The target was a protein containing a thioredoxin-like fold, from a bacterium of the Terrabacteria group. Its binding site combined a helix rich in charged side chains with a neighboring patch of aromatic and aliphatic residues.

Target sequence: MNIKLVQKIKLDGNSCRKSAKVLNELKELNLLDKIDEIIAADERQQSDSKGFDLAKKYNVSSAPFFIVEKEGTTKIYTAYYRFMKDVFNIIVSEEDEISEMMAQNPELDYI

The binder was an antibody Fv, starting from these heavy and light chains: VH: QVQLVQSGAEVKKPGASVKVSCKGSGYTLSDYFIHWVRQAPGQRLEWIGEIIPALGLAYYNQKFKGRVTLTVDISASTAYMELSSLRSEDTAVYYCARQPLRLLLDGGMDVWGQGTLVTVSS VL: DVVMTQSPLSLPVTPGEPASISCRSSQSLYSFFDYDSLNWYLQKPGQSPQLLIYGASNRASGVPDRFSGSGSGTDFTLKISRVEAEDVGVYYCMQDSDDSATFGQGTKVEIK

A model of the two together, with the target as the first chain:
């Protein structure tokens, strides 16, 4: 399985706010090293930017997004929490976390 | 227990700078985004920006870009906002607030500082 | 910038009655994160703001269940099923779906 993250780089050279938050969370969860390639959709280099080429190829209108290649199939994730759930089996919201905990864990003393 | 304690009120002249501190206790600063929000007398809340302490990376409301600088000192558990080239319209209460870094658990600004009144007058 | 518009701006209520506050955004708040990036805050007289609702509909810790949020896209609502005297103050919606966050004008809720 190969996982690519396409992030947007703004004209000032910094990651866009959403991309930065995703990268920070992946780092804090120790998942950043599970990402095989981080690709820039760089506003400073639009026609020469691999990230914008990939967005065009997959008909994606915004970054960040994920490209997951597995056994000859490619799946595009434009929704962060769906990517995290499908690929890493990680709960994507407080409501989802509570529901999952109640279904899997008899220790329901916390909240 | 969990608290954000801000520095005291300040009176400044136009053209000066102000630096407001926001000291956290009862939690680890690097586990949160730190936002800055202001409120001029009788006006709505206005977002100034946020900083990601682990990266030292700040994002600003375009209205303030070029005049505001957000920083952190992780070892002191303190965030700072510096606003330069002050004008009378900058008279406001300035708040810091934390937001959990965990996007999966989403949460807004769940703990706020007490506010710091900055008065800019000639 | 995303413009947030609240309605009404002033809301006199009788204790025990329901209250409803509308918030509209100039563009969709649905985000890459699979939720609407819309939060509600209450600022009681002389106090700092406090979080009520995040992600349009999730109640923050310690917030009474008489408070509820709903809506998606561009139209959002905060409801108080039975207003109590302690609920007075200014209610703000805030979007956080773009490179900058913006607040609505505020809705002042007061006992009539």
């Amino acid at each position: 399985m190969n996982i690519k993250l396409v992030q947007k780089i703004k004209l000032d050279g910094n990651s866009c706010r959403k991309s930065a938050k995703v990268l920070n969370e992946l780092k804090e969860l120790n998942l950043l090293d599970k990402i095989d390639e981080i690709i820039a959709a760089d506003e400073r280099q639009q026609s020469d930017s691999k990230g914008f080429d990939l967005a065009k190829k997959y008909n994606v209108s915004s970054a960040p997004f994920f490209i997951v290649e597995k056994e000859g199939t490619t799946k595009i994730y434009t929704a962060y929490y769906r990517f995290m759930k499908d690929v890493f089996n990680i709960i994507v919201s407080e409501e989802d976390e509570i529901s999952e905990m109640m279904a899997q864990n008899p220790e329901l003393d916390y909240i | 227990q969990v608290q954000l304690v801000q520095s005291g009120a300040e009176v400044k002249k136009p053209g000066a700078s102000v630096k407001v501190s926001c000291k956290g206790s009862g939690y680890t600063l690097s586990d949160y985004f730190i936002h800055w929000v202001r409120q001029a007398p009788g006006q709505r809340l206005e977002w100034i920006g946020e900083i990601i302490p682990a990266l030292g990376l700040a994002y600003y409301n375009q209205k303030f870009k070029g005049r505001v600088t957000l920083t952190v000192d992780i070892s002191a558990s303190t965030a700072y906002m510096e606003l330069s080239s002050l004008r009378s319209e900058d008279t406001a209460v300035y708040y810091c607030a934390r937001q959990p870094l965990r996007l999966l658990l989403d949460g807004g600004m769940d703990v706020w500082g007490q506010g710091t009144l900055v008065t800019v007058s000639s | 910038d995303v413009v947030m518009t609240q309605s009404p701006l002033s809301l006199p209520v009788t204790p025990g009655e329901p209250a409803s506050i509308s918030c509209r955004s100039s563009q969709s708040l649905y985000s890459f994160f699979d939720y609407d990036s819309l939060n509600w805050y209450l600022q009681k007289p002389g106090q700092s703001p406090q979080l009520l609702i995040y992600g349009a509909s999730n109640r923050a810790s310690g917030v009474p269940d008489r408070f509820s949020g709903s809506g998606s896209g561009t139209d959002f609502t905060l409801k108080i099923s039975r207003v109590e005297a302690e609920d007075v103050g200014v209610y703000y919606c805030m979007q956080d779906s773009d490179d900058s966050a913006t607040f609505g004008q505020g809705t002042k809720v007061e006992i009539k």

All structures and binding outcomes described here were computed, and none was measured in an assay. Residues are numbered sequentially along each chain, not by an antibody scheme. Binder residues are labeled heavy or light, and residues without a chain label belong to the target.

In the starting model, heavy Glu50 and light Asp96 formed salt bridges with the target's Arg17, while heavy Phe33 lay against Lys21. Leucines from CDR-H3 and aromatic side chains from CDR-L1 gathered around Tyr80 and Tyr81.

The first step changed heavy Arg102 to Ser and light Asp34 to Glu, and the variant came out ahead in the prediction. Heavy position 102 only grazed Glu25 with either side chain. Light Asp34 had rested against Ala79 and Tyr81 and hydrogen bonded to the Tyr81 backbone. Glutamate, longer by a methylene, kept these contacts and also reached the backbone of Tyr80 and Arg82. The Fv shifted, gaining contact with Gln104 and Asn105 as light Tyr35 left Tyr81. The longer reach may have helped, but neither substitution was tested alone. Both were carried forward in the current lead.

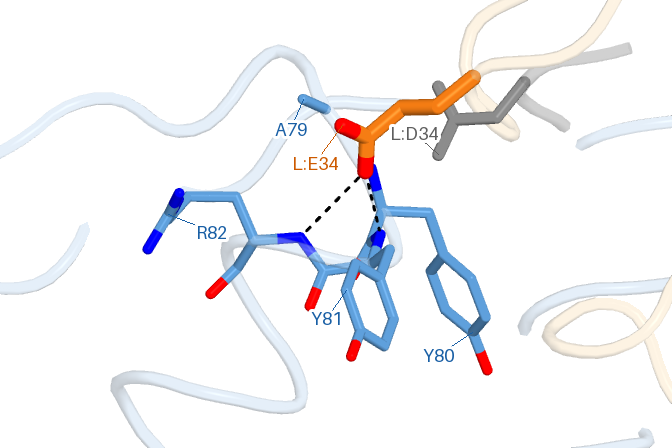
Light Asp34 to Glu is shown with the old side chain in gray, the new one in orange, and target Ala79, Tyr80, Tyr81 and Arg82 in blue. Here and below, any dashes link polar atoms that lie close in one sampled model; only those that persist from model to model count as bonds in the text.

Changing light Ser97 to Leu raised the predicted affinity. The serine, in CDR-L3, had made no lasting contact, and the leucine merely brushed Lys18. Its neighbor, light Asp98, gained a salt bridge to that lysine, although some heavy-chain packing on Glu100 and Gln104 disappeared. The benefit may therefore have been indirect, through better placement of an acidic loop against basic residues. The leucine joined the current lead.

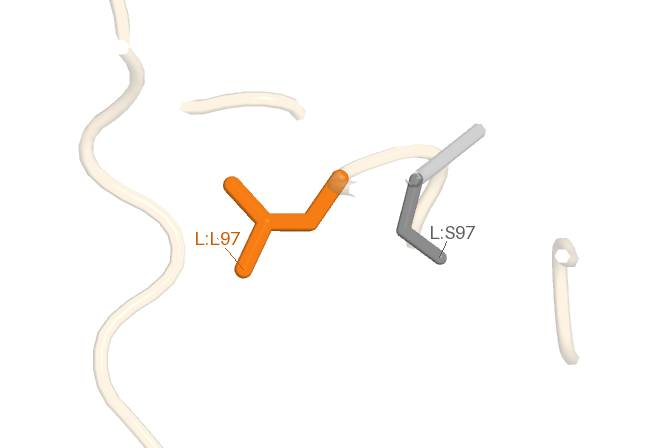
Light Ser97 to Leu is shown, with no target residue near enough to draw.

The next substitution, heavy Phe33 to Ser, was strongly disfavored by the calculation. The phenyl ring had packed against Lys21, whereas serine found no steady partner. The pose moved, and heavy Trp47 and heavy Glu50 lost their packing on Arg17. Lysine has a long hydrocarbon stem beneath its charge, and covering it with a ring probably helped seat the heavy chain. The current lead was kept.

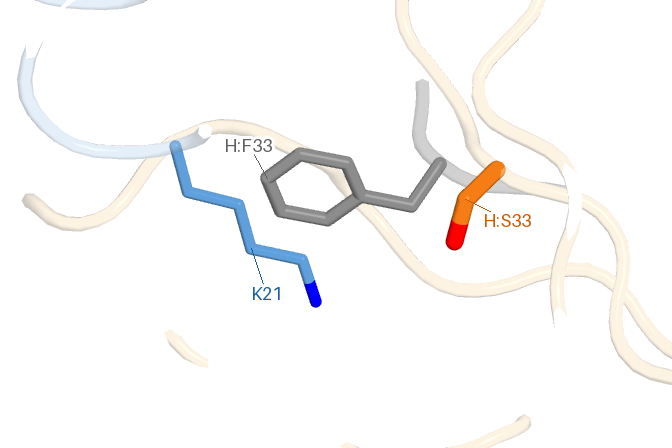
Heavy Phe33 to Ser is shown beside target Lys21.

With heavy Leu103 changed to Gly, predicted affinity was much lower. This CDR-H3 leucine had nestled among Lys21, Val22, Glu25 and Tyr80, with its backbone hydrogen bonded to Glu25. Glycine made only glancing contacts, and the adjacent heavy Leu104 came away from Tyr80 and Met84. Removing the side chain likely both emptied the space between helix and aromatic patch and loosened the loop. The substitution was dropped.

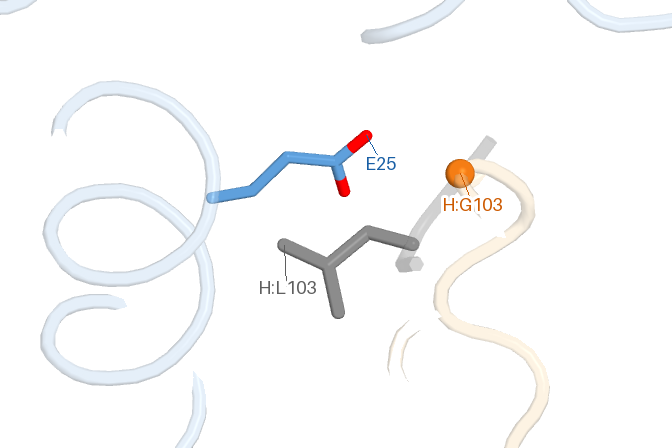
Heavy Leu103 to Gly is shown near target Glu25, with the old binder laid onto the new pose.

A step from heavy Leu101 to Pro came out behind in the prediction and was not retained. Both residues lay at the fringe of Asn24 and Glu25, and the only loss was the packing of heavy Glu50 on Arg17. The contacts explained little. Proline restricts backbone angles and lacks an amide hydrogen, which may have suited this loop poorly.

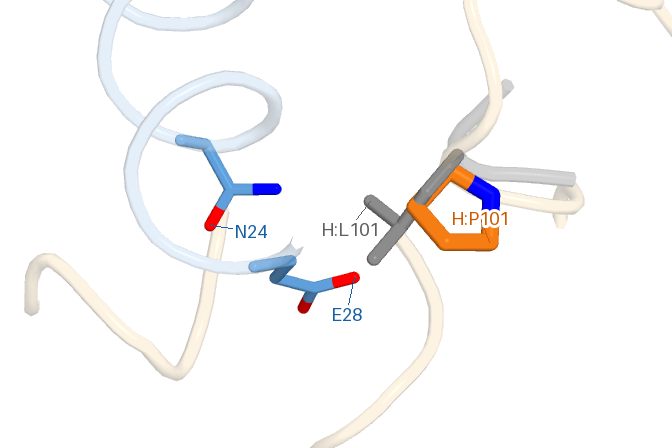
Heavy Leu101 to Pro is shown with target Asn24 and Glu28.

At the same position, heavy Leu101 to Ser was favored by the calculation. Where leucine had hardly engaged the helix, serine formed a hydrogen bond to Glu28, and heavy Leu104 gained packing on Glu25. A small hydroxyl side chain appeared to match this polar edge of the site. Heavy Glu50 again lost its packing on Arg17, so that loss alone was unlikely to explain the proline result. Heavy Ser101 became part of the current lead.

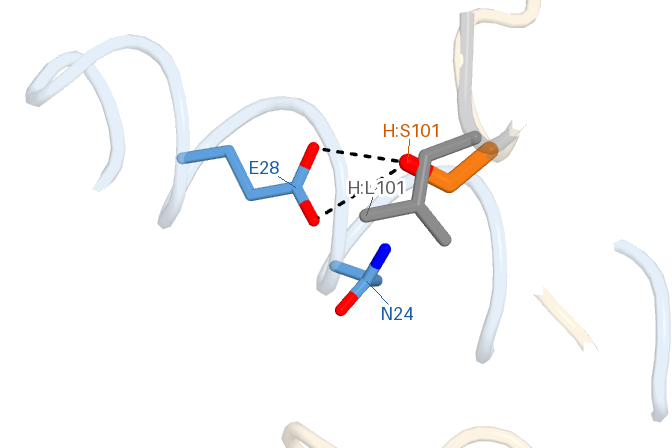
Heavy Leu101 to Ser is shown with target Asn24 and Glu28, the old binder being superposed on the new pose.

Light Ser28 to Leu and light Asn58 to Ser, made together, left predicted affinity essentially unchanged. Neither position held a steady contact before or after, consistent with their lying outside the interface. Light Phe32 picked up contact with Val22 to no evident benefit, and neither substitution was kept.

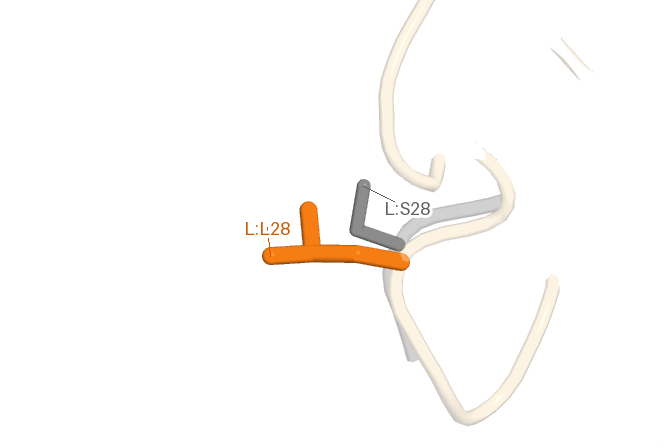
Light Ser28 to Leu is shown with the old binder laid onto the new pose and no target residue in drawing range.

The calculation was indifferent to heavy Asp106 to Gly. Although this position lay in CDR-H3, neither residue engaged the target consistently. Belonging to a binding loop does not by itself make a side chain important. The aspartate stayed.

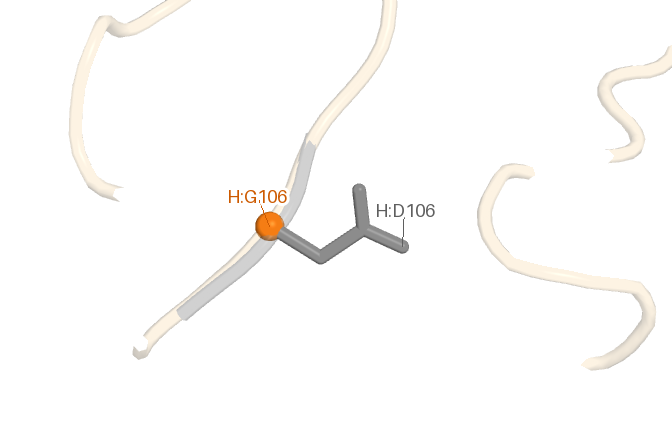
Heavy Asp106 to Gly is shown with the old binder superposed on the new pose and no target residue close enough to appear.

Changing heavy Leu103 to Arg lowered the predicted affinity. Arginine preserved the backbone hydrogen bond to Glu25 and added a salt bridge to Glu97, but gave up the leucine's packing on Lys21, Val22, Glu25 and Tyr80. Heavy Leu104 also lost its hold on Tyr80, Tyr81 and Met84. The new charge pair apparently could not repay the lost nonpolar contact, and the leucine remained.

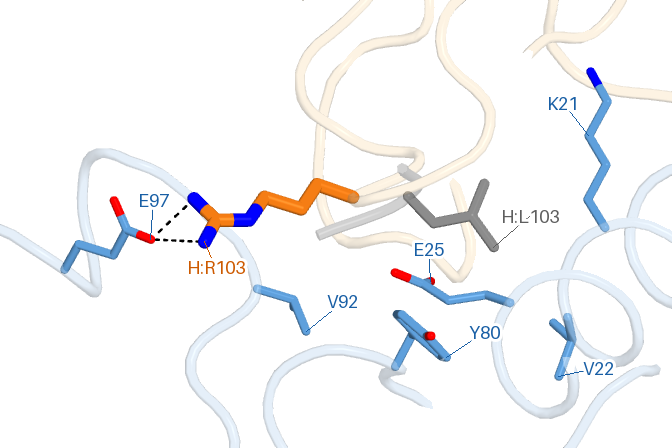
Heavy Leu103 to Arg is shown among target Lys21, Val22, Glu25, Tyr80, Val92 and Glu97.

The variant carrying heavy Phe33 to Lys came out far behind in the prediction and was discarded. The complex could not be modeled reliably, so no contacts could be assigned to the lysine. Loss of the ring against Lys21, shared with the serine variant, was a plausible cause, perhaps worsened by bringing like charges together.

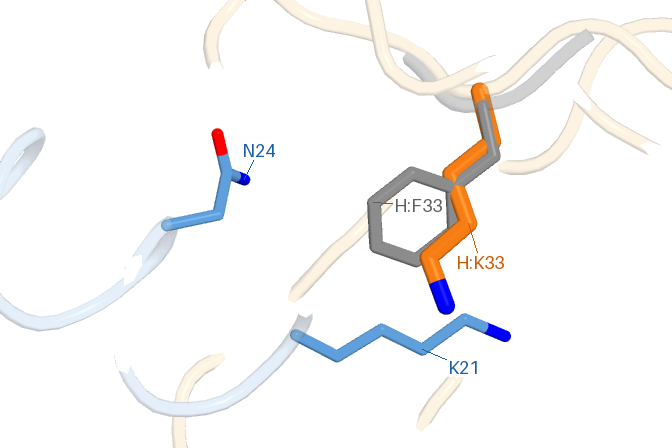
Heavy Phe33 to Lys is shown near target Lys21 and Asn24, with the variant laid onto the earlier design's pose.

The following step paired heavy His35 to Glu with light Glu34 to Ala, and the calculation strongly disfavored it. Heavy position 35 stayed in marginal contact with Arg17. Light Ala34 lost the glutamate's packing on Ala79 and Tyr81 and its hydrogen bonds to the backbone of Tyr81 and Arg82. A methyl group cannot accept hydrogen bonds from backbone amides, which offered one explanation, but the new heavy-chain charge could also have contributed. Neither change was adopted.

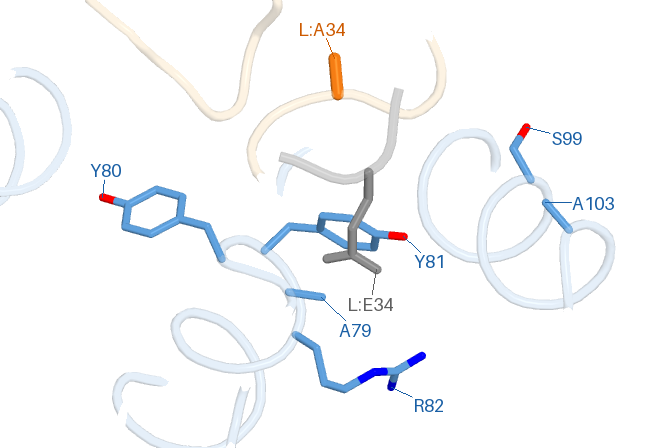
Light Glu34 to Ala is shown with target residues including Ala79, Tyr80, Tyr81 and Arg82.

Predicted affinity was lower for heavy Leu104 to Val. The leucine had spanned Glu25, Tyr80, Tyr81, Met84 and Val92, while valine only skimmed Glu25 and Tyr81, and heavy Leu105 slipped off Val92. Valine is also hydrophobic, but is shorter and branches closer to the backbone, suggesting that this patch required reach as well as nonpolar character. The current lead stood.

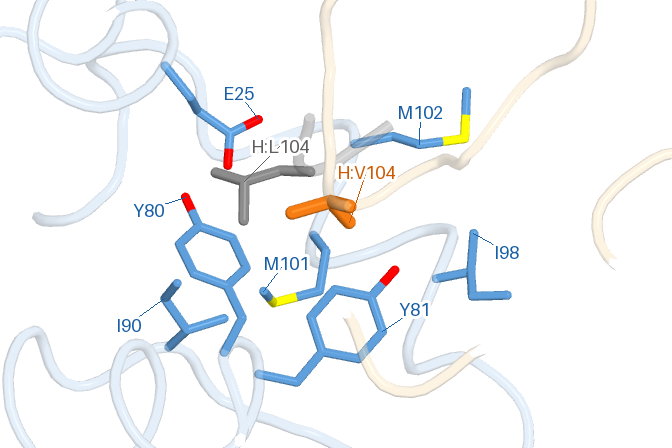
Heavy Leu104 to Val is shown with target residues including Glu25, Tyr80, Tyr81 and Ile90.

Light Phe32 to Val came out behind in the prediction. The CDR-L1 phenylalanine had covered a broad surface formed by Pro64, Phe65, Phe66, Thr78, Ala79 and Tyr80. Valine retained only the main-chain hydrogen bond with Tyr80. Because that bond survived, the penalty most likely reflected the missing ring, and the phenylalanine was kept.

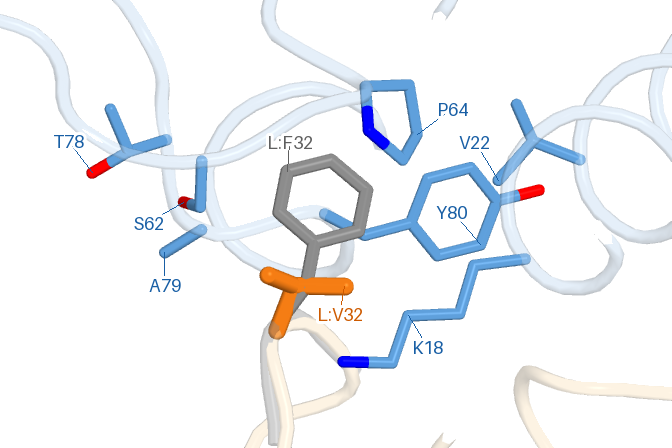
Light Phe32 to Val is shown with target residues including Pro64, Thr78, Ala79 and Tyr80.

A step from light Ala101 to Trp gave a much lower predicted affinity and was set aside. Alanine had scarcely reached Arg17. Tryptophan packed against it, as did heavy Glu50, but the salt bridge from light Asp96 to Arg17 was lost, along with the contact of heavy Leu105 with Val92. The bulky indole probably disturbed the arginine's charge pairing, at a cost greater than the added packing was worth.

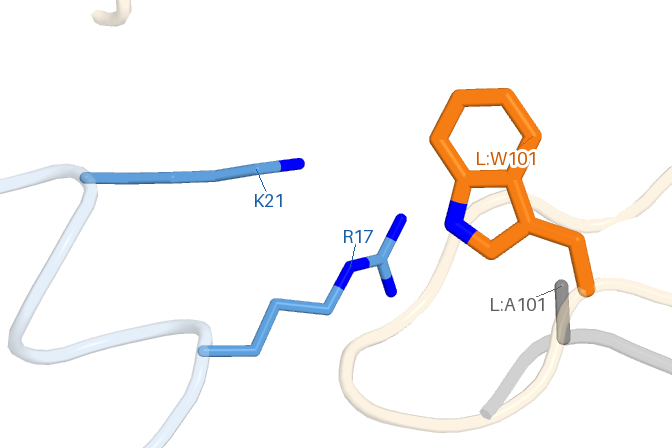
Light Ala101 to Trp is shown beside target Arg17 and Lys21.

Light Ala101 to Val came out about level with the current lead in the prediction. Like alanine, valine only brushed Arg17. Heavy Trp47 lost its packing on that arginine, but the salt bridges persisted, so the position seemed to have room for a modest increase in size. Alanine was retained.

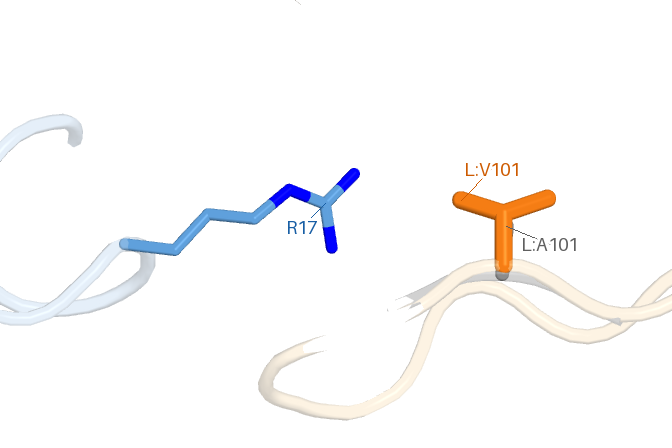
Light Ala101 to Val is shown beside target Arg17, with the old binder laid onto the new pose.

Changing heavy Leu55 to Thr made no appreciable difference to predicted affinity. The CDR-H2 leucine had rested on Ala20 and Asn24, and threonine kept only a faint contact with Asn24. This packing apparently contributed little, although it was plainly present in the model. The substitution was not carried forward.

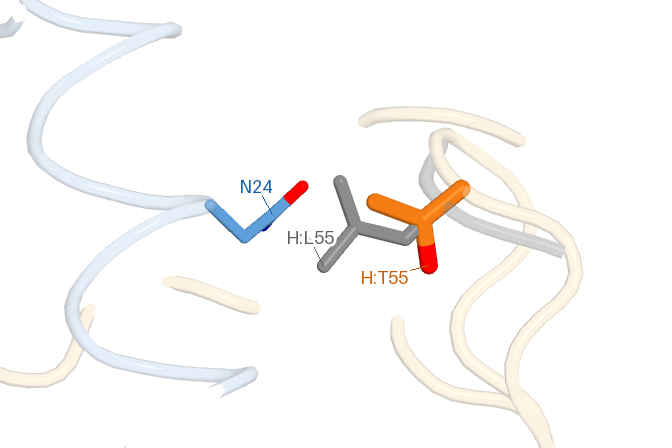
Heavy Leu55 to Thr is shown near target Asn24, with the old binder superposed on the new pose.

Heavy Leu104 to Arg, combined with light Phe33 to Gln, was strongly disfavored by the calculation. Arginine abandoned the leucine's broad packing and merely grazed Tyr81. Light Phe33 had contacted Lys18, Val22 and Tyr80, whereas glutamine lay on Tyr80 and Tyr81. The pose shifted, and new polar contacts, including a salt bridge from light Glu34 to Arg82, did not compensate. Lost hydrophobic packing was the likely cause, though the cost could not be divided between the substitutions. Both were rejected.

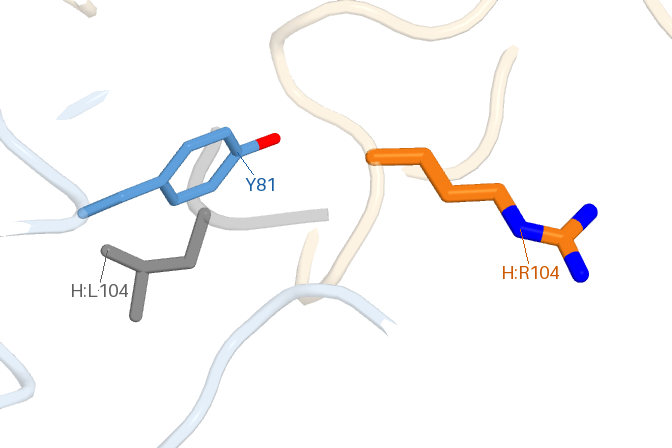
Heavy Leu104 to Arg is shown near target Tyr81, with the old binder laid onto the new pose.

The best design of the series carried heavy Ser101, heavy Ser102, light Glu34 and light Leu97. It came out far ahead of the start in the prediction, with a confidently modeled interface.

Its sequences were: VH: QVQLVQSGAEVKKPGASVKVSCKGSGYTLSDYFIHWVRQAPGQRLEWIGEIIPALGLAYYNQKFKGRVTLTVDISASTAYMELSSLRSEDTAVYYCARQPSSLLLDGGMDVWGQGTLVTVSS VL: DVVMTQSPLSLPVTPGEPASISCRSSQSLYSFFEYDSLNWYLQKPGQSPQLLIYGASNRASGVPDRFSGSGSGTDFTLKISRVEAEDVGVYYCMQDLDDSATFGQGTKVEIK

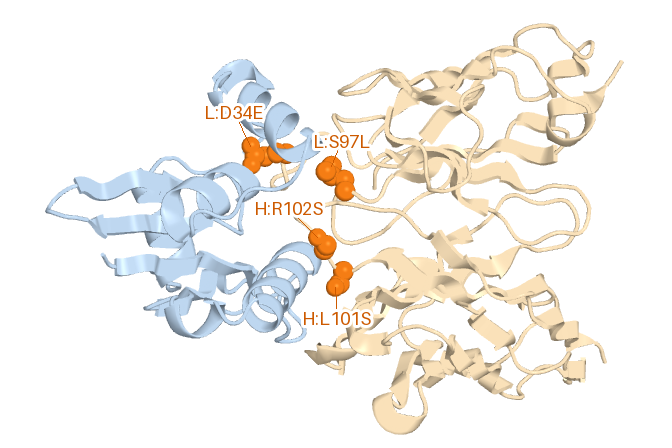
The whole final complex is shown with the target in pale blue, the binder in pale orange, and the side chains that differ from the start as orange spheres.

Against this target, the predictions favored well-fitted hydrophobic side chains bordered by polar partners. The interface relied on an aromatic ring at heavy 33 against Lys21, leucines at heavy 103 and 104 between the helix and the Tyr80 patch, and another ring at light 32 over the surface around Pro64 and Phe66. Around these, the favored design placed a small hydrogen-bonding residue at heavy 101 for Glu28 and a leucine at light 97, which may have acted through its neighbor. Glutamate at light 34 appeared to suit the backbone near Tyr81, though it was only tested in paired changes. Heavy Glu50 and light Asp96, light Asp98 and light Asp99 met the target's basic residues but were never varied themselves.

The predictions argued against shrinking the hydrophobic anchors or exchanging them for positive charges, placing proline at heavy 101, or crowding Arg17 with a large side chain at light 101. They tolerated the changes tried at heavy 55, heavy 106, light 28 and light 58.